A surface that mixes carboxylates, exposed loop backbone and aromatic rings poses a problem of chemical complementarity: a binder must cover the nonpolar groups while compensating the polar ones for the water they lose. A site of this kind on a bacterial superoxide dismutase was examined with a ranked series of variants of a 77-residue helical minibinder. All structures and effects on binding reported here were computed, and none was measured.

The target sequence was: MKYLAIEQDTGADGQAFTPELLRSEAFRAHELYLEGSIRELYFDENHYAVLVLECESREKAGAVLASLPLVSNGLIRFAIRELHPYTGFGRIIVDPGFGSVSC

The starting binder sequence was: SMLREILREMEPVFVAAQPMYLGRVFANELRRAFRRGGEAEVIRTAQKIYQELRKNFPEVAKEVKKVFEANGVKVKN

Each trial made one substitution in the binder and was compared with the parent sequence, meaning the best design up to that point.

In the first trial, predicted binding under N28V was roughly preserved. N28, on binder helix 2, had hydrogen-bonded to target D9 and Y48, which a valine side chain cannot do. Those bonds may therefore have contributed little, although the variant's pose was uncertain. The parent sequence was retained.

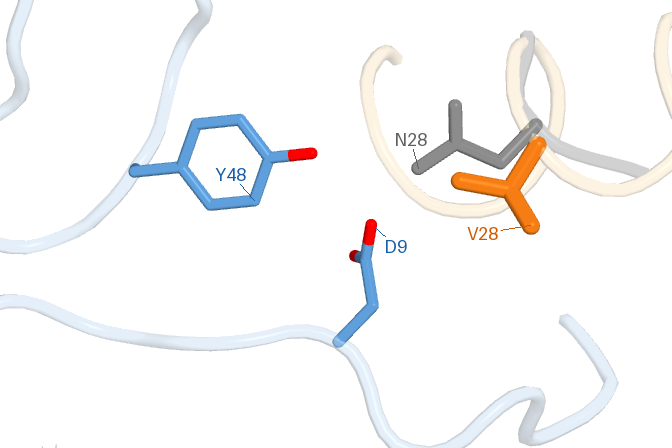
The N28V variant is laid onto the earlier pose beside target D9 and Y48, with the old side chain gray, the new one orange and target residues blue. Throughout, dashed lines are the polar contacts of just the one model drawn; the description keeps to bonds found in a majority of the models.

The modelled interaction of the K48M variant lost strength against the parent sequence. K48, on helix 3, had formed a salt bridge with target D13. The variant could not be placed reliably, but methionine is similar in length and neutral, suggesting that the charge mattered.

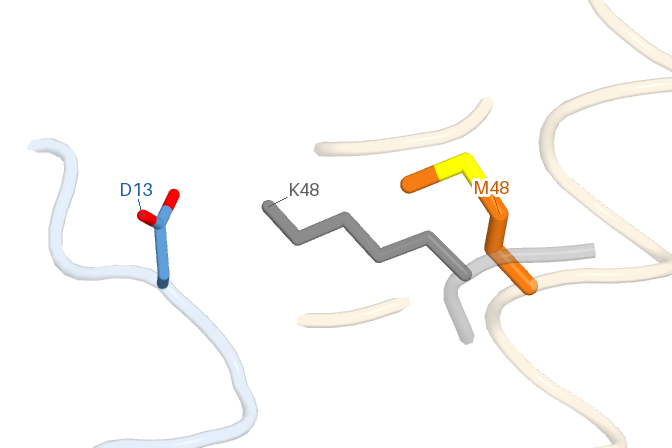
K48M is shown with target D13.

Y21R was predicted to strengthen the interface and was carried forward. On helix 2, the tyrosine had rested against target E7, F17, F43, A49 and L70. Arginine kept all but A49 and added a salt bridge to E7, so its aliphatic stem and charged tip probably suited a nonpolar patch bordered by an acid. Elsewhere, binder R32 gained a hydrogen bond to the target A12 backbone, while binder V15 and L22 lost contact with target H47 and G14, respectively.

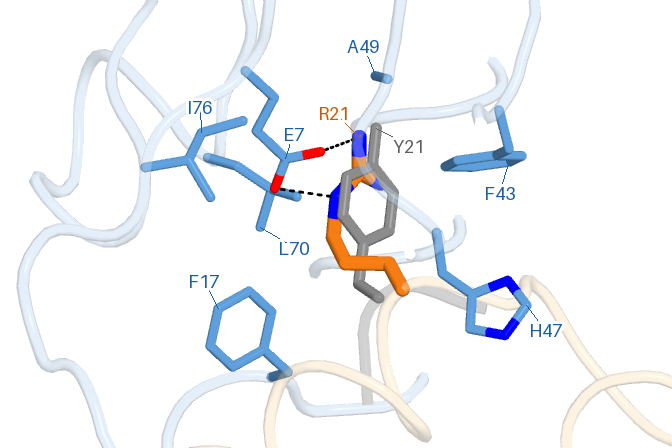
Y21R is shown among target residues including E7, F17, F43 and L70.

With R24Y, computed engagement of the target waned sharply. R24, on helix 2, had paired with target E7 and D9 while lying against H47 and Y48. No dependable pose emerged, but a neutral phenol would be a poor replacement for a cation shared between carboxylates.

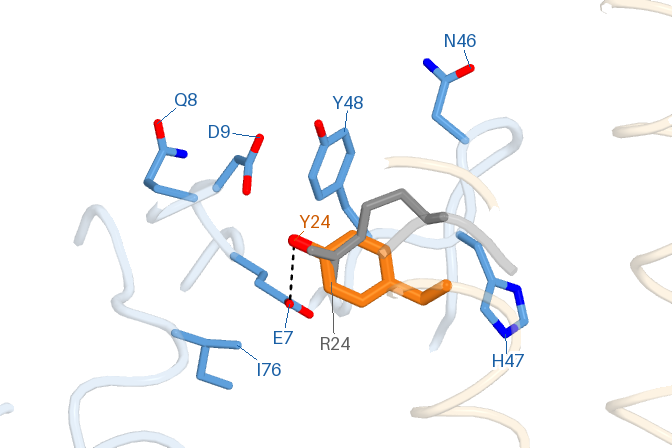
R24Y is shown near target E7, D9, H47 and Y48.

Carrying M20Q, the binder formed a weaker predicted interaction than the parent sequence. M20, on helix 2, had contacted the rings of target F43 and H47. A polar amide plausibly suited them less well, although the new geometry was unresolved.

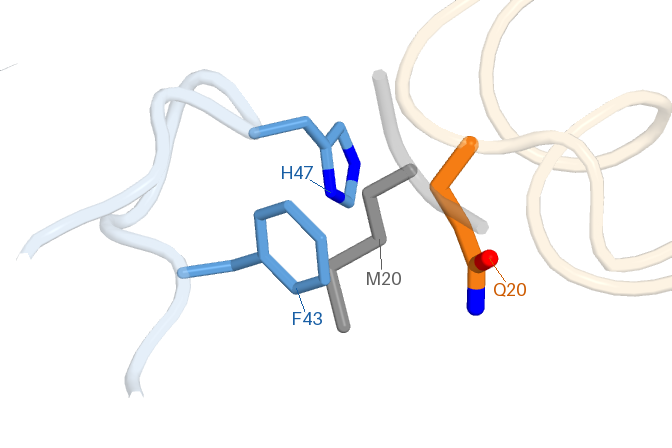
M20Q is shown with target F43 and H47.

Predicted binding under R32H was severely impaired. From helix 2, R32 had made a salt bridge with target D13 and hydrogen bonds to the backbone of target G11 and A12. The variant had no trustworthy pose, but histidine, shorter and mostly neutral, presumably could not hold this loop in the same way.

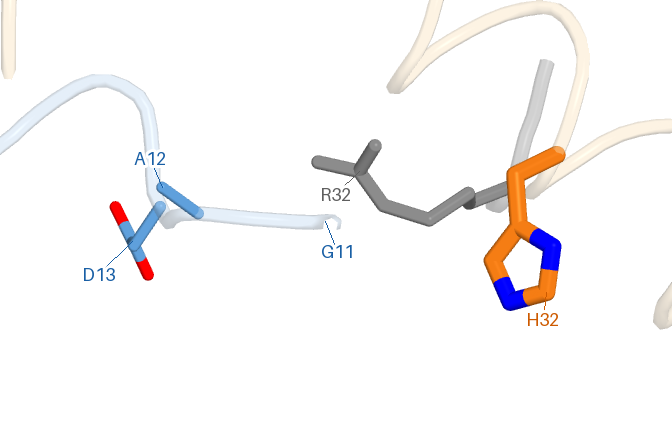
R32H is shown with target G11, A12 and D13.

The computed interaction of the M20P variant gained greatly in strength, and it became the parent sequence. Proline touched target F43 and H47 just as methionine had, so the contacts did not explain the gain. Its ring may have stiffened the early part of helix 2 while offering a nonpolar face that glutamine lacked.

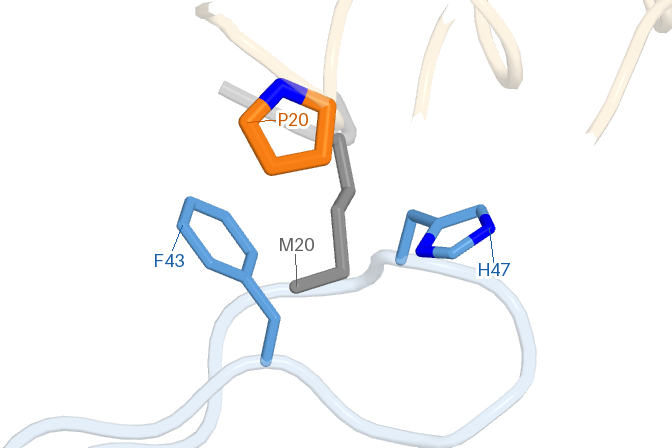
M20P is shown with target F43 and H47.

According to the model, R21H weakened the interface greatly. Arginine had combined a salt bridge to target E7 with packing against F17, F43 and L70. Histidine, whose placement was uncertain, probably offered neither the charge of arginine nor the broad surface of the earlier tyrosine.

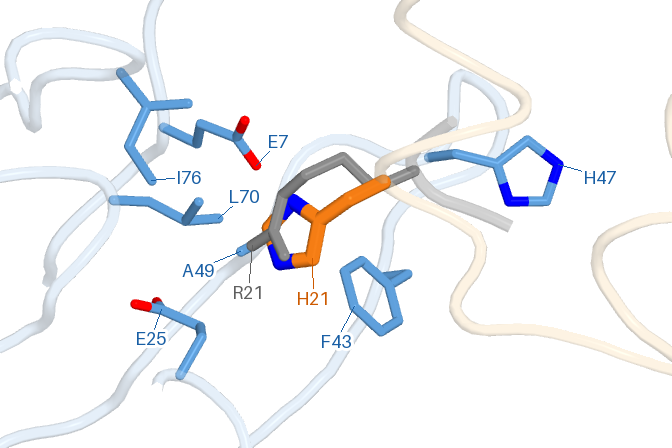
R21H is shown near target E7, F43 and L70.

Modelled engagement by the V25F variant fell steeply. V25, on helix 2, had sat against target F17, and phenylalanine also reached target A12 and I76. Binder F57 gained contact with target L22, but binder P20 parted from target F43, and binder R21 from F17. The larger ring apparently won its contacts by displacing its neighbours.

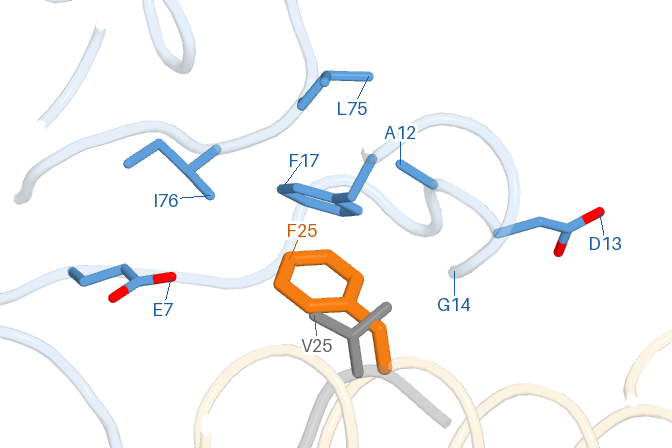
V25F is shown near target A12, F17 and I76.

With L22N, the binder formed a far weaker predicted interaction than the parent sequence. Binder L22, on helix 2, had only grazed target G14 and F17, and the variant's pose was unreliable, so contacts did not account for so large a loss. Asparagine's polarity and low helix propensity were possible causes.

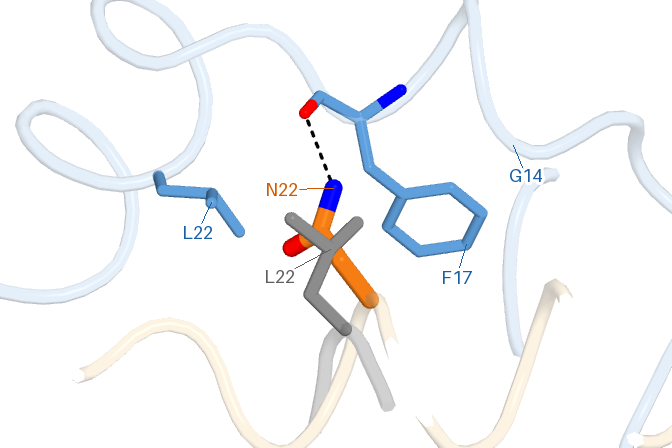
Binder substitution L22N is shown with target G14, F17 and L22.

Under E52R, computed binding was strongly impaired. E52, on helix 3, had leaned on target Q15. Arginine kept that contact, adding a hydrogen bond to Q15 and a salt bridge to target D13, but binder R32 lost its own bridge to D13. The new cation seemed to compete for an acid that was already well paired.

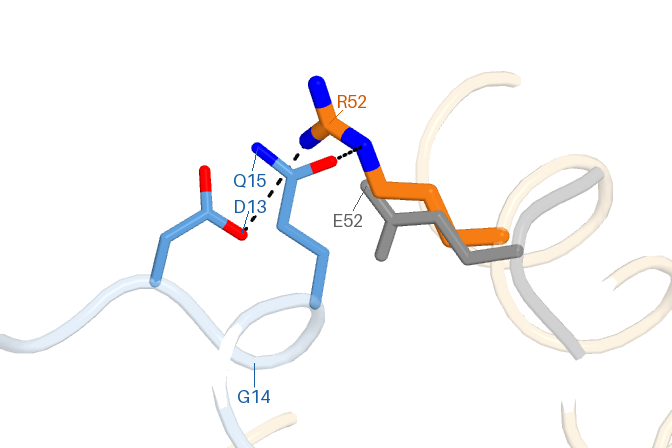
E52R is shown with target D13, G14 and Q15.

The predicted interaction of the E29K variant lost much strength against the parent sequence. E29, on helix 2, had hydrogen-bonded to the target G14 backbone despite lying near the like charge of target D13. Lysine formed a salt bridge with D13, but the G14 bond disappeared, as did those from binder R32 to target G11 and A12. Recognition of the loop backbone thus appeared to outweigh an extra ion pair.

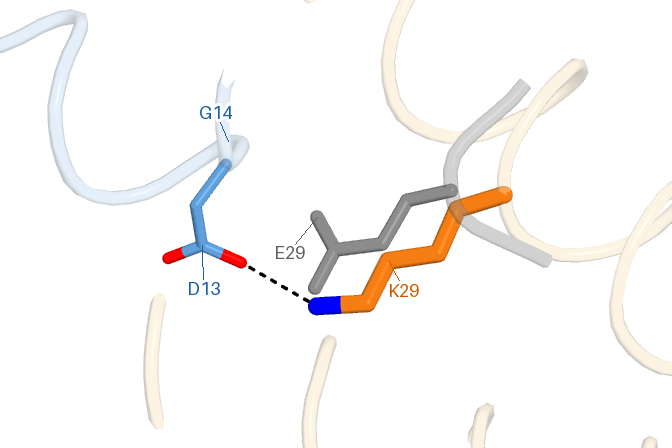
E29K is shown with target D13 and G14.

The model indicated that F26Y strengthened the interface, and the substitution was kept. Both rings lay against target G14 from helix 2, and the hydroxyl had no evident partner, so any benefit was probably indirect. Binder L22 regained contact with G14 and binder N56 bonded to the target Q15 backbone, although hydrogen bonds from binder N28 to target Y48 and binder R32 to target G11 were lost. Binder E52 now lay near target D13.

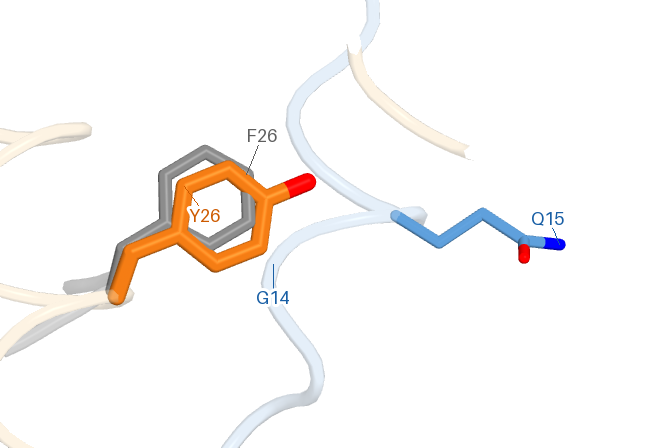
F26Y is shown with target G14 and Q15.

Predicted engagement by the R24W variant waned markedly. Arginine had bridged target E7 and D9, bonded to the H47 backbone and touched N46, H47 and Y48, whereas tryptophan retained only N46. Binder R21 acquired a salt bridge to D9, which evidently did not compensate.

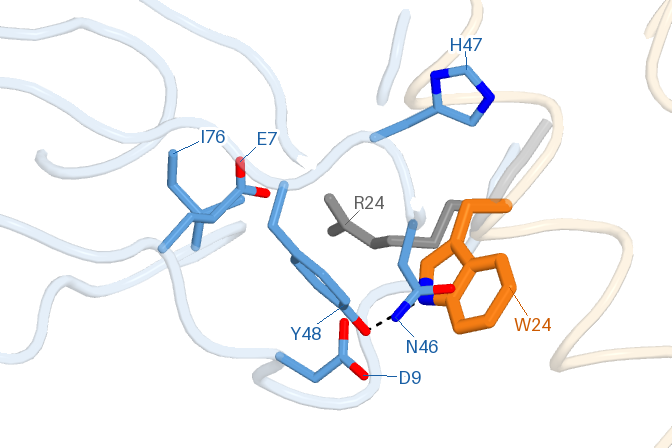
R24W is shown near target E7, D9, N46, H47 and Y48.

Carrying R24H, the binder made a much weaker modelled interaction than the parent sequence. Histidine kept the backbone bond to target H47, touched H47 and Y48, and hydrogen-bonded to E7, yet formed neither salt bridge. Together with the tyrosine and tryptophan variants, this pointed to a need for charge and reach at position 24.

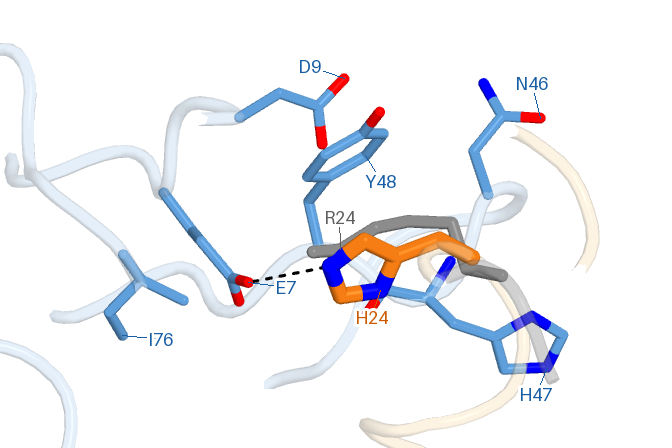
R24H is shown near target E7, D9, H47 and Y48.

Predicted binding under E52V was improved, and the substitution was adopted. Valine gave up glutamate's hydrogen bond to the target Q15 backbone but still rested on Q15, and it removed a negative charge near target D13. It probably relieved repulsion without competing for D13 as arginine had. Among other shifts, binder R32 recovered its bond to target G11, and binder L22 exchanged contact with target G14 for target L22.

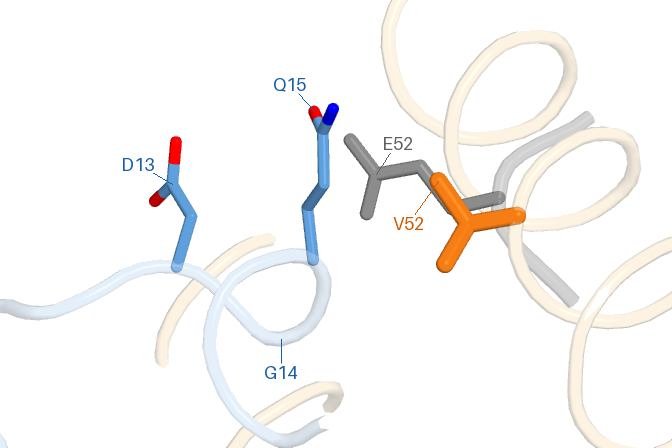
E52V is shown with target D13, G14 and Q15.

The best design overall was M20P/Y21R/F26Y/E52V, which had a confidently modelled interface and ranked far above the start in predicted binding. Its sequence was: SMLREILREMEPVFVAAQPPRLGRVYANELRRAFRRGGEAEVIRTAQKIYQVLRKNFPEVAKEVKKVFEANGVKVKN

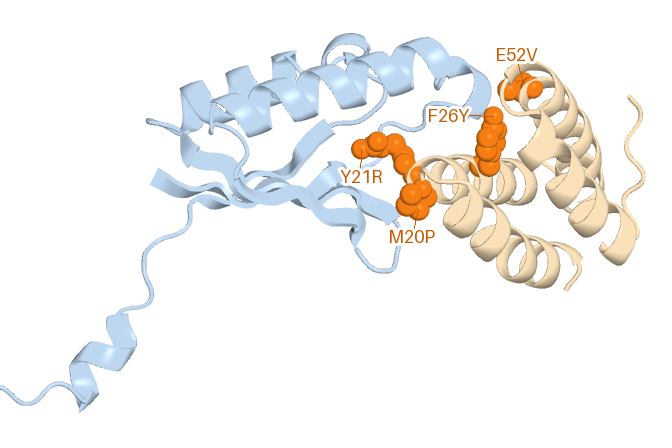
The final complex is shown with the target pale blue, the binder pale orange and the M20P/Y21R/F26Y/E52V side chains as orange spheres.

Taken together, the predictions favored an interface carried by binder helix 2 and supported by helix 3, with long cations at specific positions: R21 for target E7, R24 for target E7 and D9, and R32 and K48 for target D13. Around these, they favored proline at binder position 20 against target F43 and H47, leucine at 22 and a compact valine at 25 against target F17, tyrosine at 26 over target G14, and a neutral valine at 52 beside target Q15. Glutamate at 29, bonded to the target backbone, was preferred to lysine, while position 28 appeared tolerant of valine. The predictions disfavored aromatic replacements for the arginines, loss of charge at 48, polar amides at 20 and 22, bulk at 25, and added cations at 29 or 52 that disturbed the hold of binder R32 on the target loop.